The target is a YlxR domain-containing protein from Cyanophyceae.

Target sequence: MKTNYRRCLSCRRIAPKSEFLRIIRVHPSKTIQLDQGMGRSAYVCPCASCLKTAQHKNRLGRALKVKIPDDIYDQLWERVKNVS

Starting antibody Fv, with heavy (HC) and light (LC) chains each numbered sequentially: VH: DVQLQESGPSLVKPSQTLSLTCSVTGDSITSGKWSWIRKFPGNRLEYMGFVNSSGGTAYNPSLKSRISITRDTSKNQYYLDLNSVTTEDTATYYCANTIKGYWGQGTLVTVSA VL: DIVLTQSPATLSVTPGNSVSLSCRASQSIGLQLHWYQQKSHESPRLLIKYGFRRLSGIPSRFSGSGSGTDFTLSINSVETEDFGMYFCQQAYTNISTFGGGTKLEIK

Predicted complex (target, then binder):
Amino acid sequence: MKTNYRRCLSCRRIAPKSEFLRIIRVHPSKTIQLDQGMGRSAYVCPCASCLKTAQHKNRLGRALKVKIPDDIYDQLWERVKNVS
Amino acid sequence: DVQLQESGPSLVKPSQTLSLTCSVTGDSITSGKWSWIRKFPGNRLEYMGFVNSSGGTAYNPSLKSRISITRDTSKNQYYLDLNSVTTEDTATYYCANTIKGYWGQGTLVTVSA
Amino acid sequence: DIVLTQSPATLSVTPGNSVSLSCRASQSIGLQLHWYQQKSHESPRLLIKYGFRRLSGIPSRFSGSGSGTDFTLSINSVETEDFGMYFCQQAYTNISTFGGGTKLEIK
């Protein structure tokens, strides 16, 4: 995979990381945040179908190895409504 | 426990300004979207507008020249001002954060001469 | 404006039976639809977010399905406390709109 390219957790599309929503489990606190931070990260296309798959099948929780707070999903859903 | 409480007059005369306060406890109004919604006789719901975390606002176009939503973060309160009311503004008014499922109990405001 | 059309307007059901309530949007809204219950003299109660996600504390007999323009709220084995009004809300636009509601009443 090229430098600065990432893969969508849901649809597996590969693109520059700036095209994705980024979710971080911050090291070492293990708190979850969006966009910026140091730690384990997952990437999801900013679209409803990819976000639904990530949430409904718990792909984010499995990828980040932590339970994802509902507030994080609500923030992600706000992001995707304005894109489409 | 998060609680939202509407307060203000229950009777307003036509052409006056309807002013309501939402007092929020258990969560900060500096996070999320905080809305005013009204329910007309006959069960029709109308989303009036919101104030967001940065203090930005958006209003229903049907109300845009008459509505103002403001906040006071030090009191954790936000406000509705609806100008130039008519009898058609008679409704139950709710403050709400709909995405979190928070709603006040609602306050009936009657506009009558 | 995005118009939400709920049908039927009234649904009479015997407790124990299952029902489905429809909400149709005038244009695609993806999954940006929420379902509420409102009983007389109470505030709306959020049941389902994003067309599919049941909130914590909502009984499992409630479920949501659909996407785009056609959405369904299902209630399996209706209980007496379920009677009341049900509304859908689109959150696709900054200023939401609501459906006209479905009244669920005892047969």

All structures and binding effects here are model predictions, and experiments might show otherwise.

## Mutant 1

HC K100R/LC L55M is predicted to bind better than the starting design and becomes the incumbent. In CDR-H3, Lys100 only grazes target Asp71, whereas arginine forms a salt bridge with it. Neither side chain at LC 55 makes steady contact, so arginine is the likelier, though unproven, contributor.

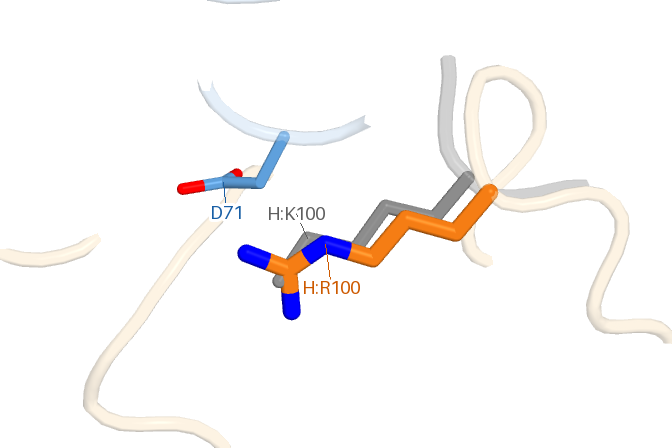
HC K100R beside target Asp71, with the old side chain gray, the new one orange and target residues blue. In every panel, a dashed line is a polar contact in that particular model; the text follows the consensus of the predictions, so the two can differ.

## Mutant 2

LC K49R/Y50K is strongly disfavored by the calculation. In the incumbent, framework Lys49 pairs with target Asp70 and Asp74, while Tyr50 of CDR-L2 hydrogen-bonds to Asp74 and rests against target Trp77. The mutant cannot be placed reliably, so positive charge alone seems insufficient here.

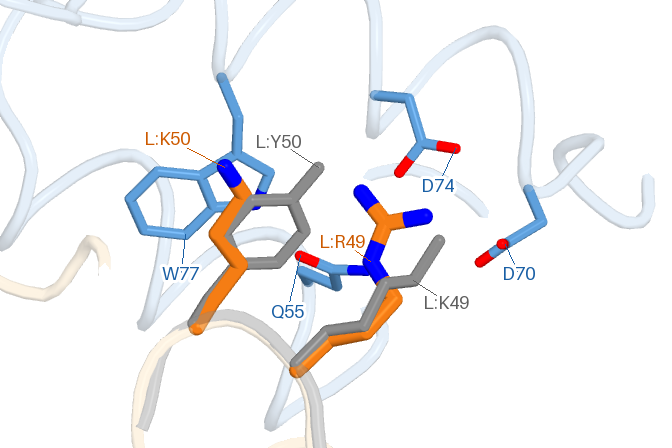
LC K49R/Y50K overlaid on the incumbent's pose, near target Gln55, Asp70, Asp74 and Trp77.

## Mutant 3

LC K49N/T93Y is a far poorer predicted binder. Asparagine lacks the charge and reach that Lys49 offers the target aspartates, and Thr93 of CDR-L3, which just brushes target Lys81, becomes much bulkier. The pose is uncertain, and either change could be responsible.

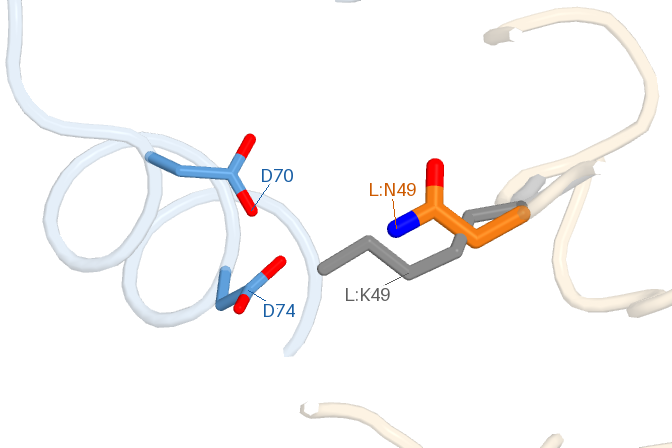
LC K49N overlaid on the incumbent's pose, near target Asp70 and Asp74.

## Mutant 4

On its own, LC K49I is predicted to be highly damaging. No dependable pose emerges. A hydrophobic side chain cannot replace the salt bridges to target Asp70 and Asp74, which suggests that this framework lysine anchors the interface.

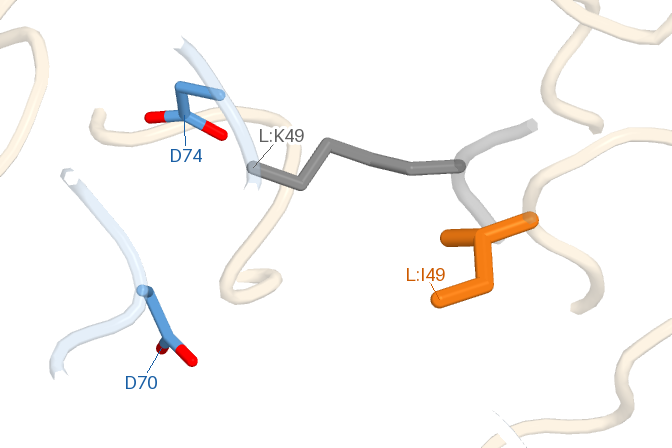
LC K49I with target Asp70 and Asp74.

## Mutant 5

LC N94K is predicted to bind much worse, and its placement is unreliable. Asn94 of CDR-L3 has no lasting contact with the target, so the contacts do not explain the result.

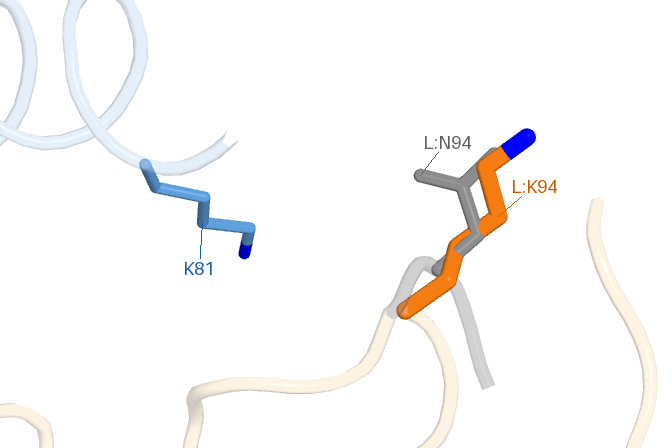
LC N94K with target Lys81.

## Mutant 6

LC Q32Y is predicted to stabilize the complex greatly and is carried forward. Gln32 of CDR-L1 hydrogen-bonds to the backbone of target Trp77 and lies against target Lys81. Tyrosine packs against both residues and hydrogen-bonds to both backbones, its broad ring probably filling the site more fully. HC Ile99 also settles against target Asp74, and LC Tyr92 against Lys81.

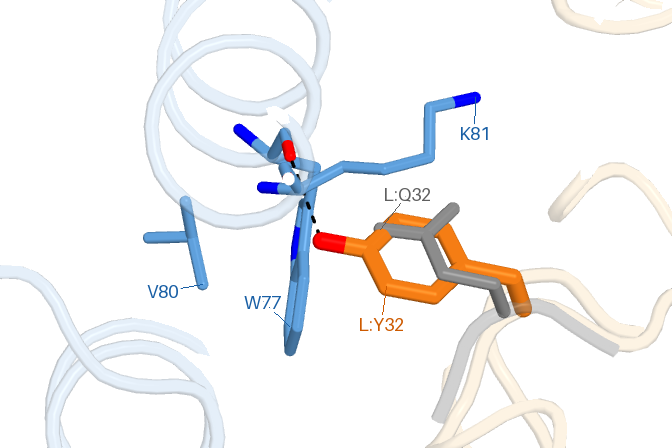
LC Q32Y with target Trp77, Val80 and Lys81.

## Mutant 7

The calculation heavily disfavors LC L31G/Y32N, which yields no trustworthy pose. In the incumbent, Leu31 lies against target Lys52 and Trp77, and Tyr32 covers Trp77 and Lys81. Shrinking both probably removes too much of the nonpolar surface around the tryptophan.

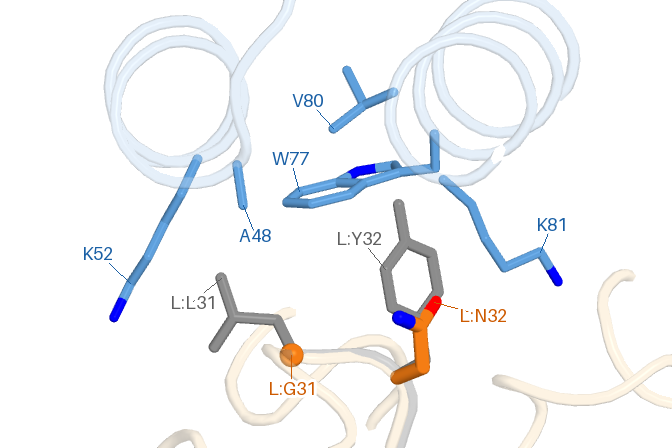
LC L31G/Y32N overlaid on the incumbent's pose, near target Ala48, Lys52, Trp77, Val80 and Lys81.

## Mutant 8

LC K49N, now alone, is predicted to destabilize the complex severely. The salt bridges to target Asp70 and Asp74 vanish, and asparagine makes no steady contact in their place. LC Tyr50 also loses its hydrogen bond to Asp74, so the lysine may help organize its neighbor's interaction.

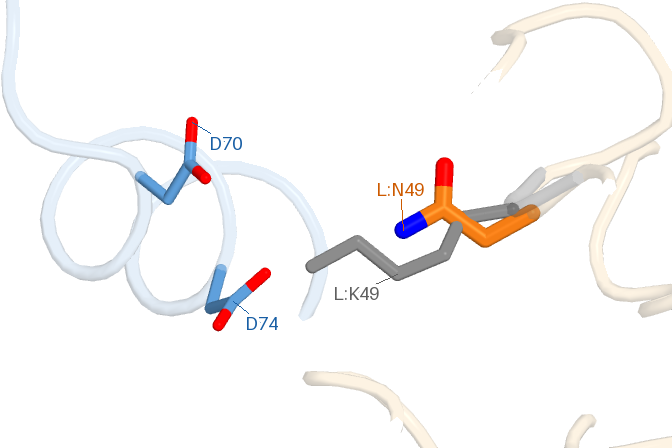
LC K49N with target Asp70 and Asp74.

## Mutant 9

LC G30E/R53K is predicted to be advantageous and becomes the incumbent. Unlike glycine, Glu30 of CDR-L1 lightly touches target Ala48 and Ser84. In CDR-L2, Arg53 packs against target Gln55 and pairs with Asp70, but lysine merely skims Gln55. Elsewhere, HC Lys33 gains a salt bridge to target Glu78, while LC Tyr92 loosens from Lys81. This exchange of contacts does not clearly explain the gain.

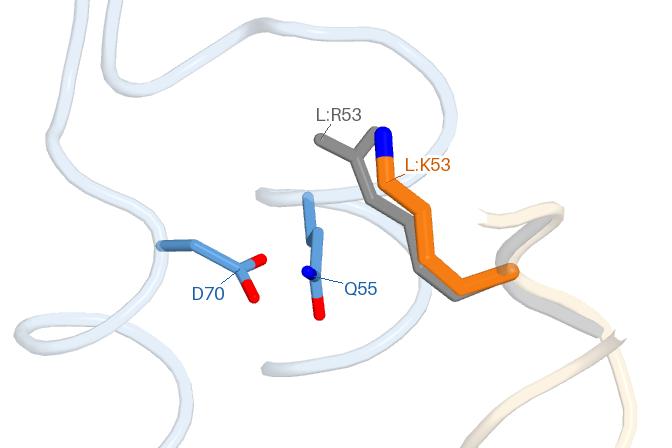
LC R53K with target Gln55 and Asp70.

## Mutant 10

LC M55L/A91S is predicted to be tolerated, with no clear gain, so the incumbent stays. Position 91 of CDR-L3 hydrogen-bonds to target Lys81 through its own backbone, which serine does as alanine did. Leu55 gives up methionine's faint contact with target Asp70, and LC Lys49 loses its bridge to that aspartate, apparently at little cost.

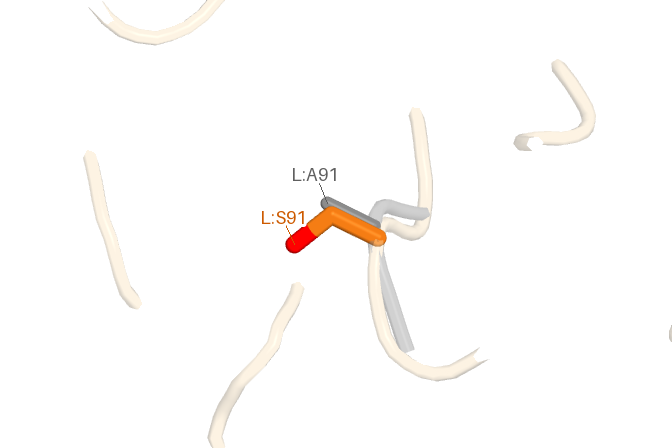
LC A91S, with no target residue close enough to draw.

## Mutant 11

LC Y50P/Y92A is predicted to bind far worse. Proline still meets target Trp77 but cannot supply the hydrogen bond to Asp74. The surrounding contacts shift: LC Phe52 leaves target Lys52 and Gln55, and LC Lys49 leaves Asp70. New contacts, including a backbone hydrogen bond from LC Gly51 to target His56, evidently do not compensate. Position 92 grazes target Lys81 before and after, making proline the likelier cause.

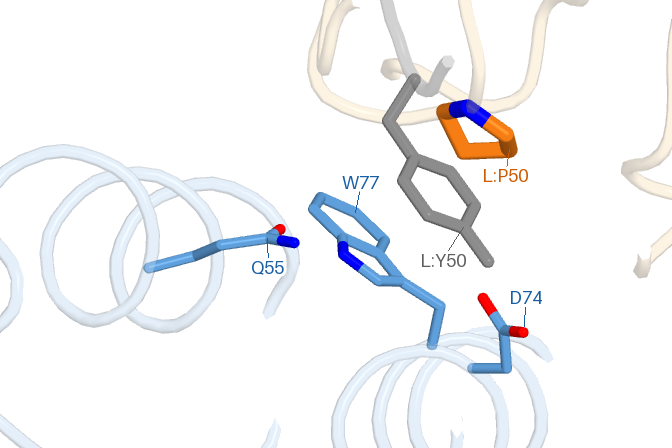
LC Y50P with target Gln55, Asp74 and Trp77.

## Mutant 12

LC L31I/Y32R is a much poorer predicted binder, with no reliable pose. Isoleucine changes the shape of a side chain fitted against target Ala48, Lys52 and Trp77. Arginine replaces the aromatic ring with a positive charge beside target Lys81, where repulsion is plausible.

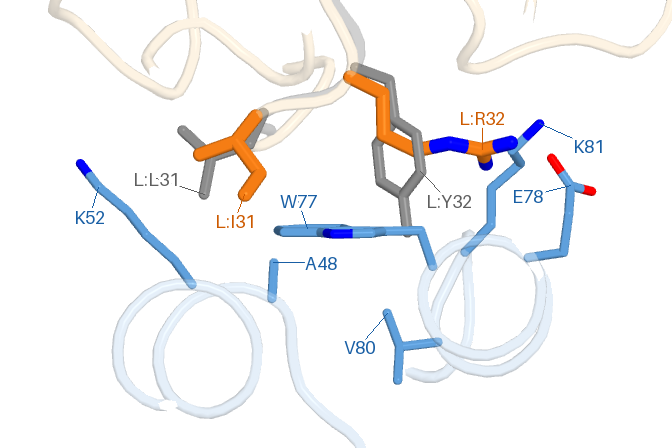
LC L31I/Y32R overlaid on the incumbent's pose, near target Ala48, Lys52, Trp77, Glu78, Val80 and Lys81.

## Mutant 13

LC F52I/Y92W is predicted to be very damaging. Phe52 of CDR-L2 spans target Lys52, Gln55, His56 and Trp77, whereas the smaller isoleucine keeps only Lys52 and His56. LC Tyr50 also loses its hydrogen bond to target Asp74. Trp92 packs more closely on target Lys81, but any benefit appears outweighed.

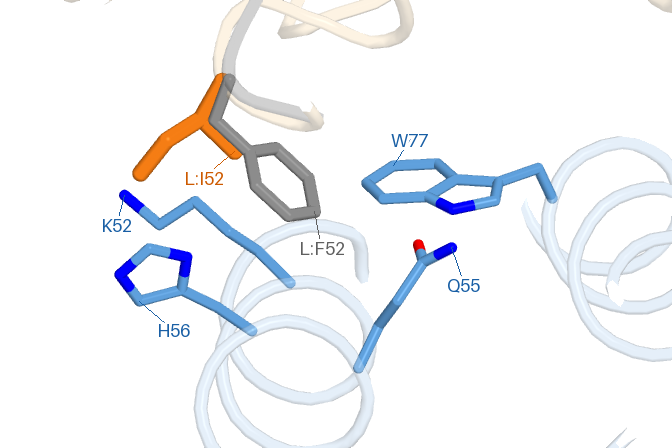
LC F52I with target Lys52, Gln55, His56 and Trp77.

## Mutant 14

LC Y50L/F52Y is sharply disfavored by the calculation. Leu50 retains contact with target Trp77 but has no hydroxyl for Asp74. Tyr52 stays on target Lys52 and His56 while losing Gln55 and Trp77, and LC Lys49 parts from target Asp70. Either change could account for the loss.

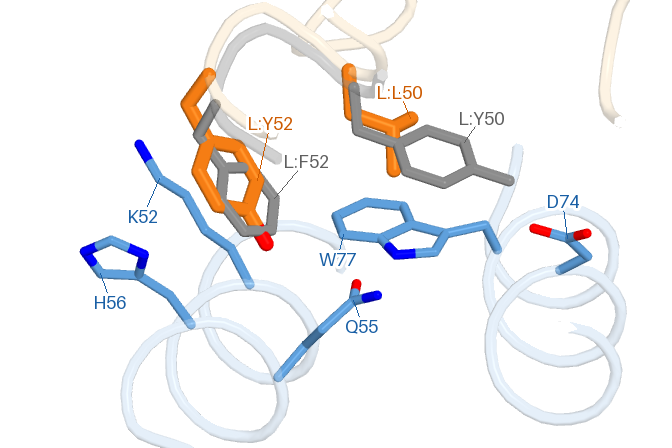
LC Y50L/F52Y with target Lys52, Gln55, His56, Asp74 and Trp77.

## Mutant 15

LC Y92G is predicted to bind about as well as the incumbent, which is retained. Tyr92 only brushes target Lys81, and glycine lightly touches Lys81 and Val83, while LC Glu30 gains contact with target Asn82. The ring at 92 therefore seems dispensable.

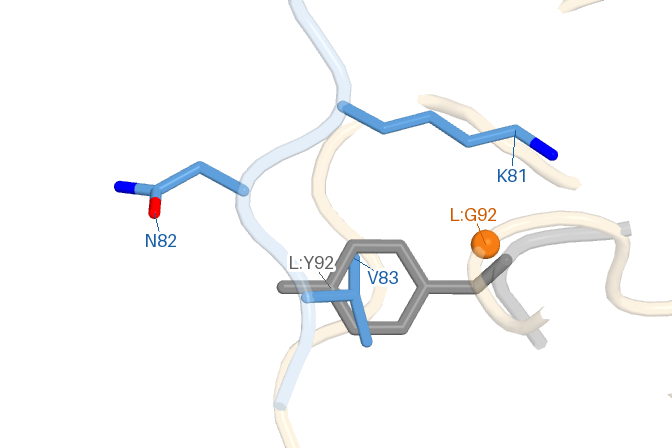
LC Y92G with target Lys81, Asn82 and Val83.

## Mutant 16

HC I99K/LC F52Y is predicted to destabilize the complex markedly. Ile99 of CDR-H3 skims target Asp74, while lysine packs against it and pairs with Glu78. Tyr52 hydrogen-bonds to target Gln55 but again loses Trp77. Salt bridges disappear from HC Lys33 to Glu78, HC Arg100 to Asp71 and LC Lys49 to Asp70. The new polar contacts seem to come at the expense of existing ones.

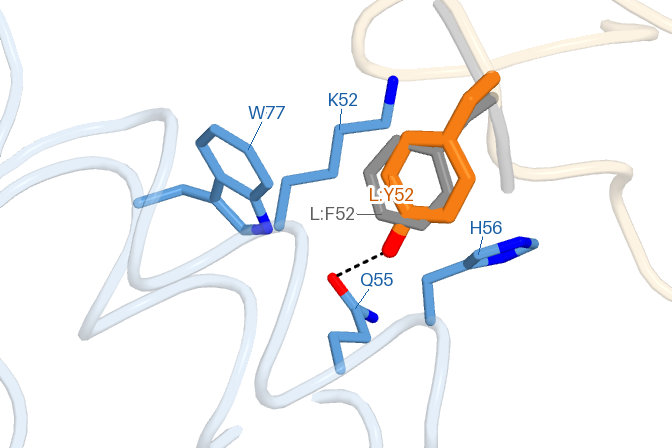
LC F52Y with target Lys52, Gln55, His56 and Trp77.

## Mutant 17

HC I99V/LC Y32F leaves predicted binding essentially unchanged and is not adopted. Valine grazes target Asp74 as isoleucine does. Phe32 gives up the hydrogen bonds to the target backbone but packs against Trp77, Val80 and Lys81, suggesting that the ring matters more than the hydroxyl.

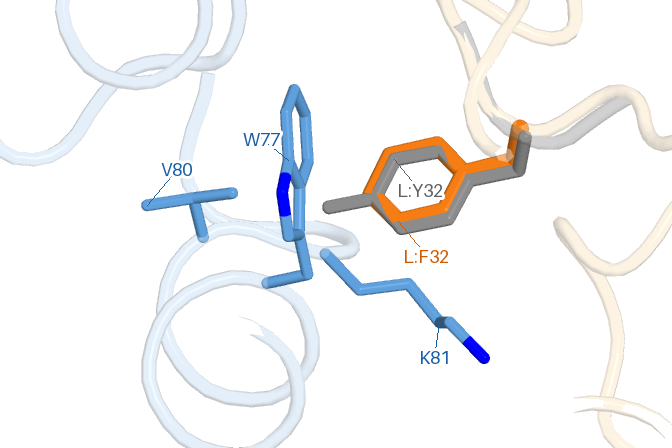
LC Y32F with target Trp77, Val80 and Lys81.

## Mutant 18

LC L31Y/Y92L is predicted to be tolerated, without displacing the incumbent. Tyr31 preserves leucine's contacts with target Ala48, Lys52 and Trp77, so this site appears to have room for a ring. Leu92 packs against target Lys81, while HC Lys33 loses its bridge to Glu78.

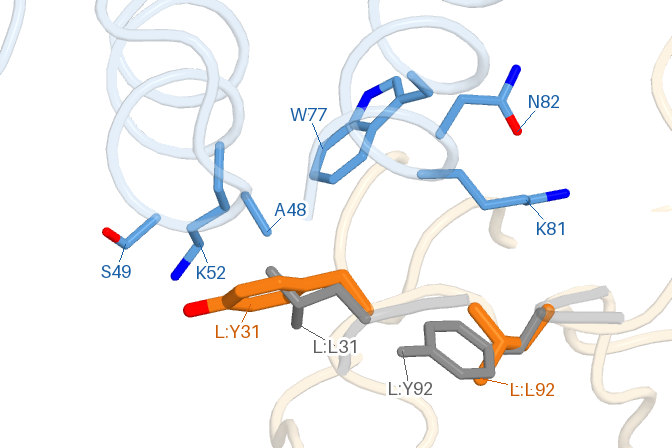
LC L31Y/Y92L with target Ala48, Ser49, Lys52, Trp77, Lys81 and Asn82.

## What the predictions favor

The best design overall is mutant 9, which carries HC K100R and LC G30E/Q32Y/R53K/L55M and is predicted to bind far better than the start, with a confidently modelled interface.

Final sequence: VH: DVQLQESGPSLVKPSQTLSLTCSVTGDSITSGKWSWIRKFPGNRLEYMGFVNSSGGTAYNPSLKSRISITRDTSKNQYYLDLNSVTTEDTATYYCANTIRGYWGQGTLVTVSA VL: DIVLTQSPATLSVTPGNSVSLSCRASQSIELYLHWYQQKSHESPRLLIKYGFKRMSGIPSRFSGSGSGTDFTLSINSVETEDFGMYFCQQAYTNISTFGGGTKLEIK

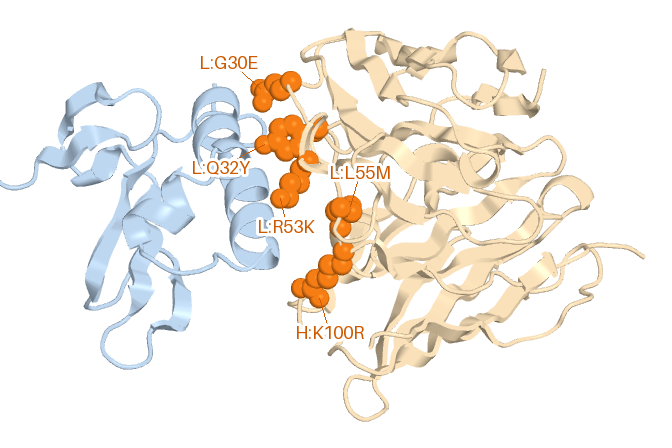
The whole final complex, with the target pale blue, the binder pale orange and side chains that differ from the start as orange spheres.

The predictions favor surrounding target Trp77 with nonpolar and aromatic LC side chains: leucine or tyrosine at 31, tyrosine or phenylalanine at 32, tyrosine at 50 and phenylalanine at 52. The ring at 32, which also covers target Lys81, provides the clearest gain from a single change.

The target's acidic residues call for well-placed positive partners. LC Lys49 meets Asp70 and Asp74, supported by the LC Tyr50 hydroxyl at Asp74, and HC Arg100 meets Asp71. HC Lys33 pairs with Glu78, although this bridge seems less essential. LC 91 contributes through its backbone and accepts alanine or serine, while LC 92 tolerates varied side chains.

The calculations argue against neutral replacements for LC Lys49 and against lysine at LC 94. Mutants that replace LC Tyr50 or Phe52, or put asparagine or arginine at LC 32, are also much poorer predicted binders, though each carries a second change. Extra positive charge is no substitute for fit around Trp77.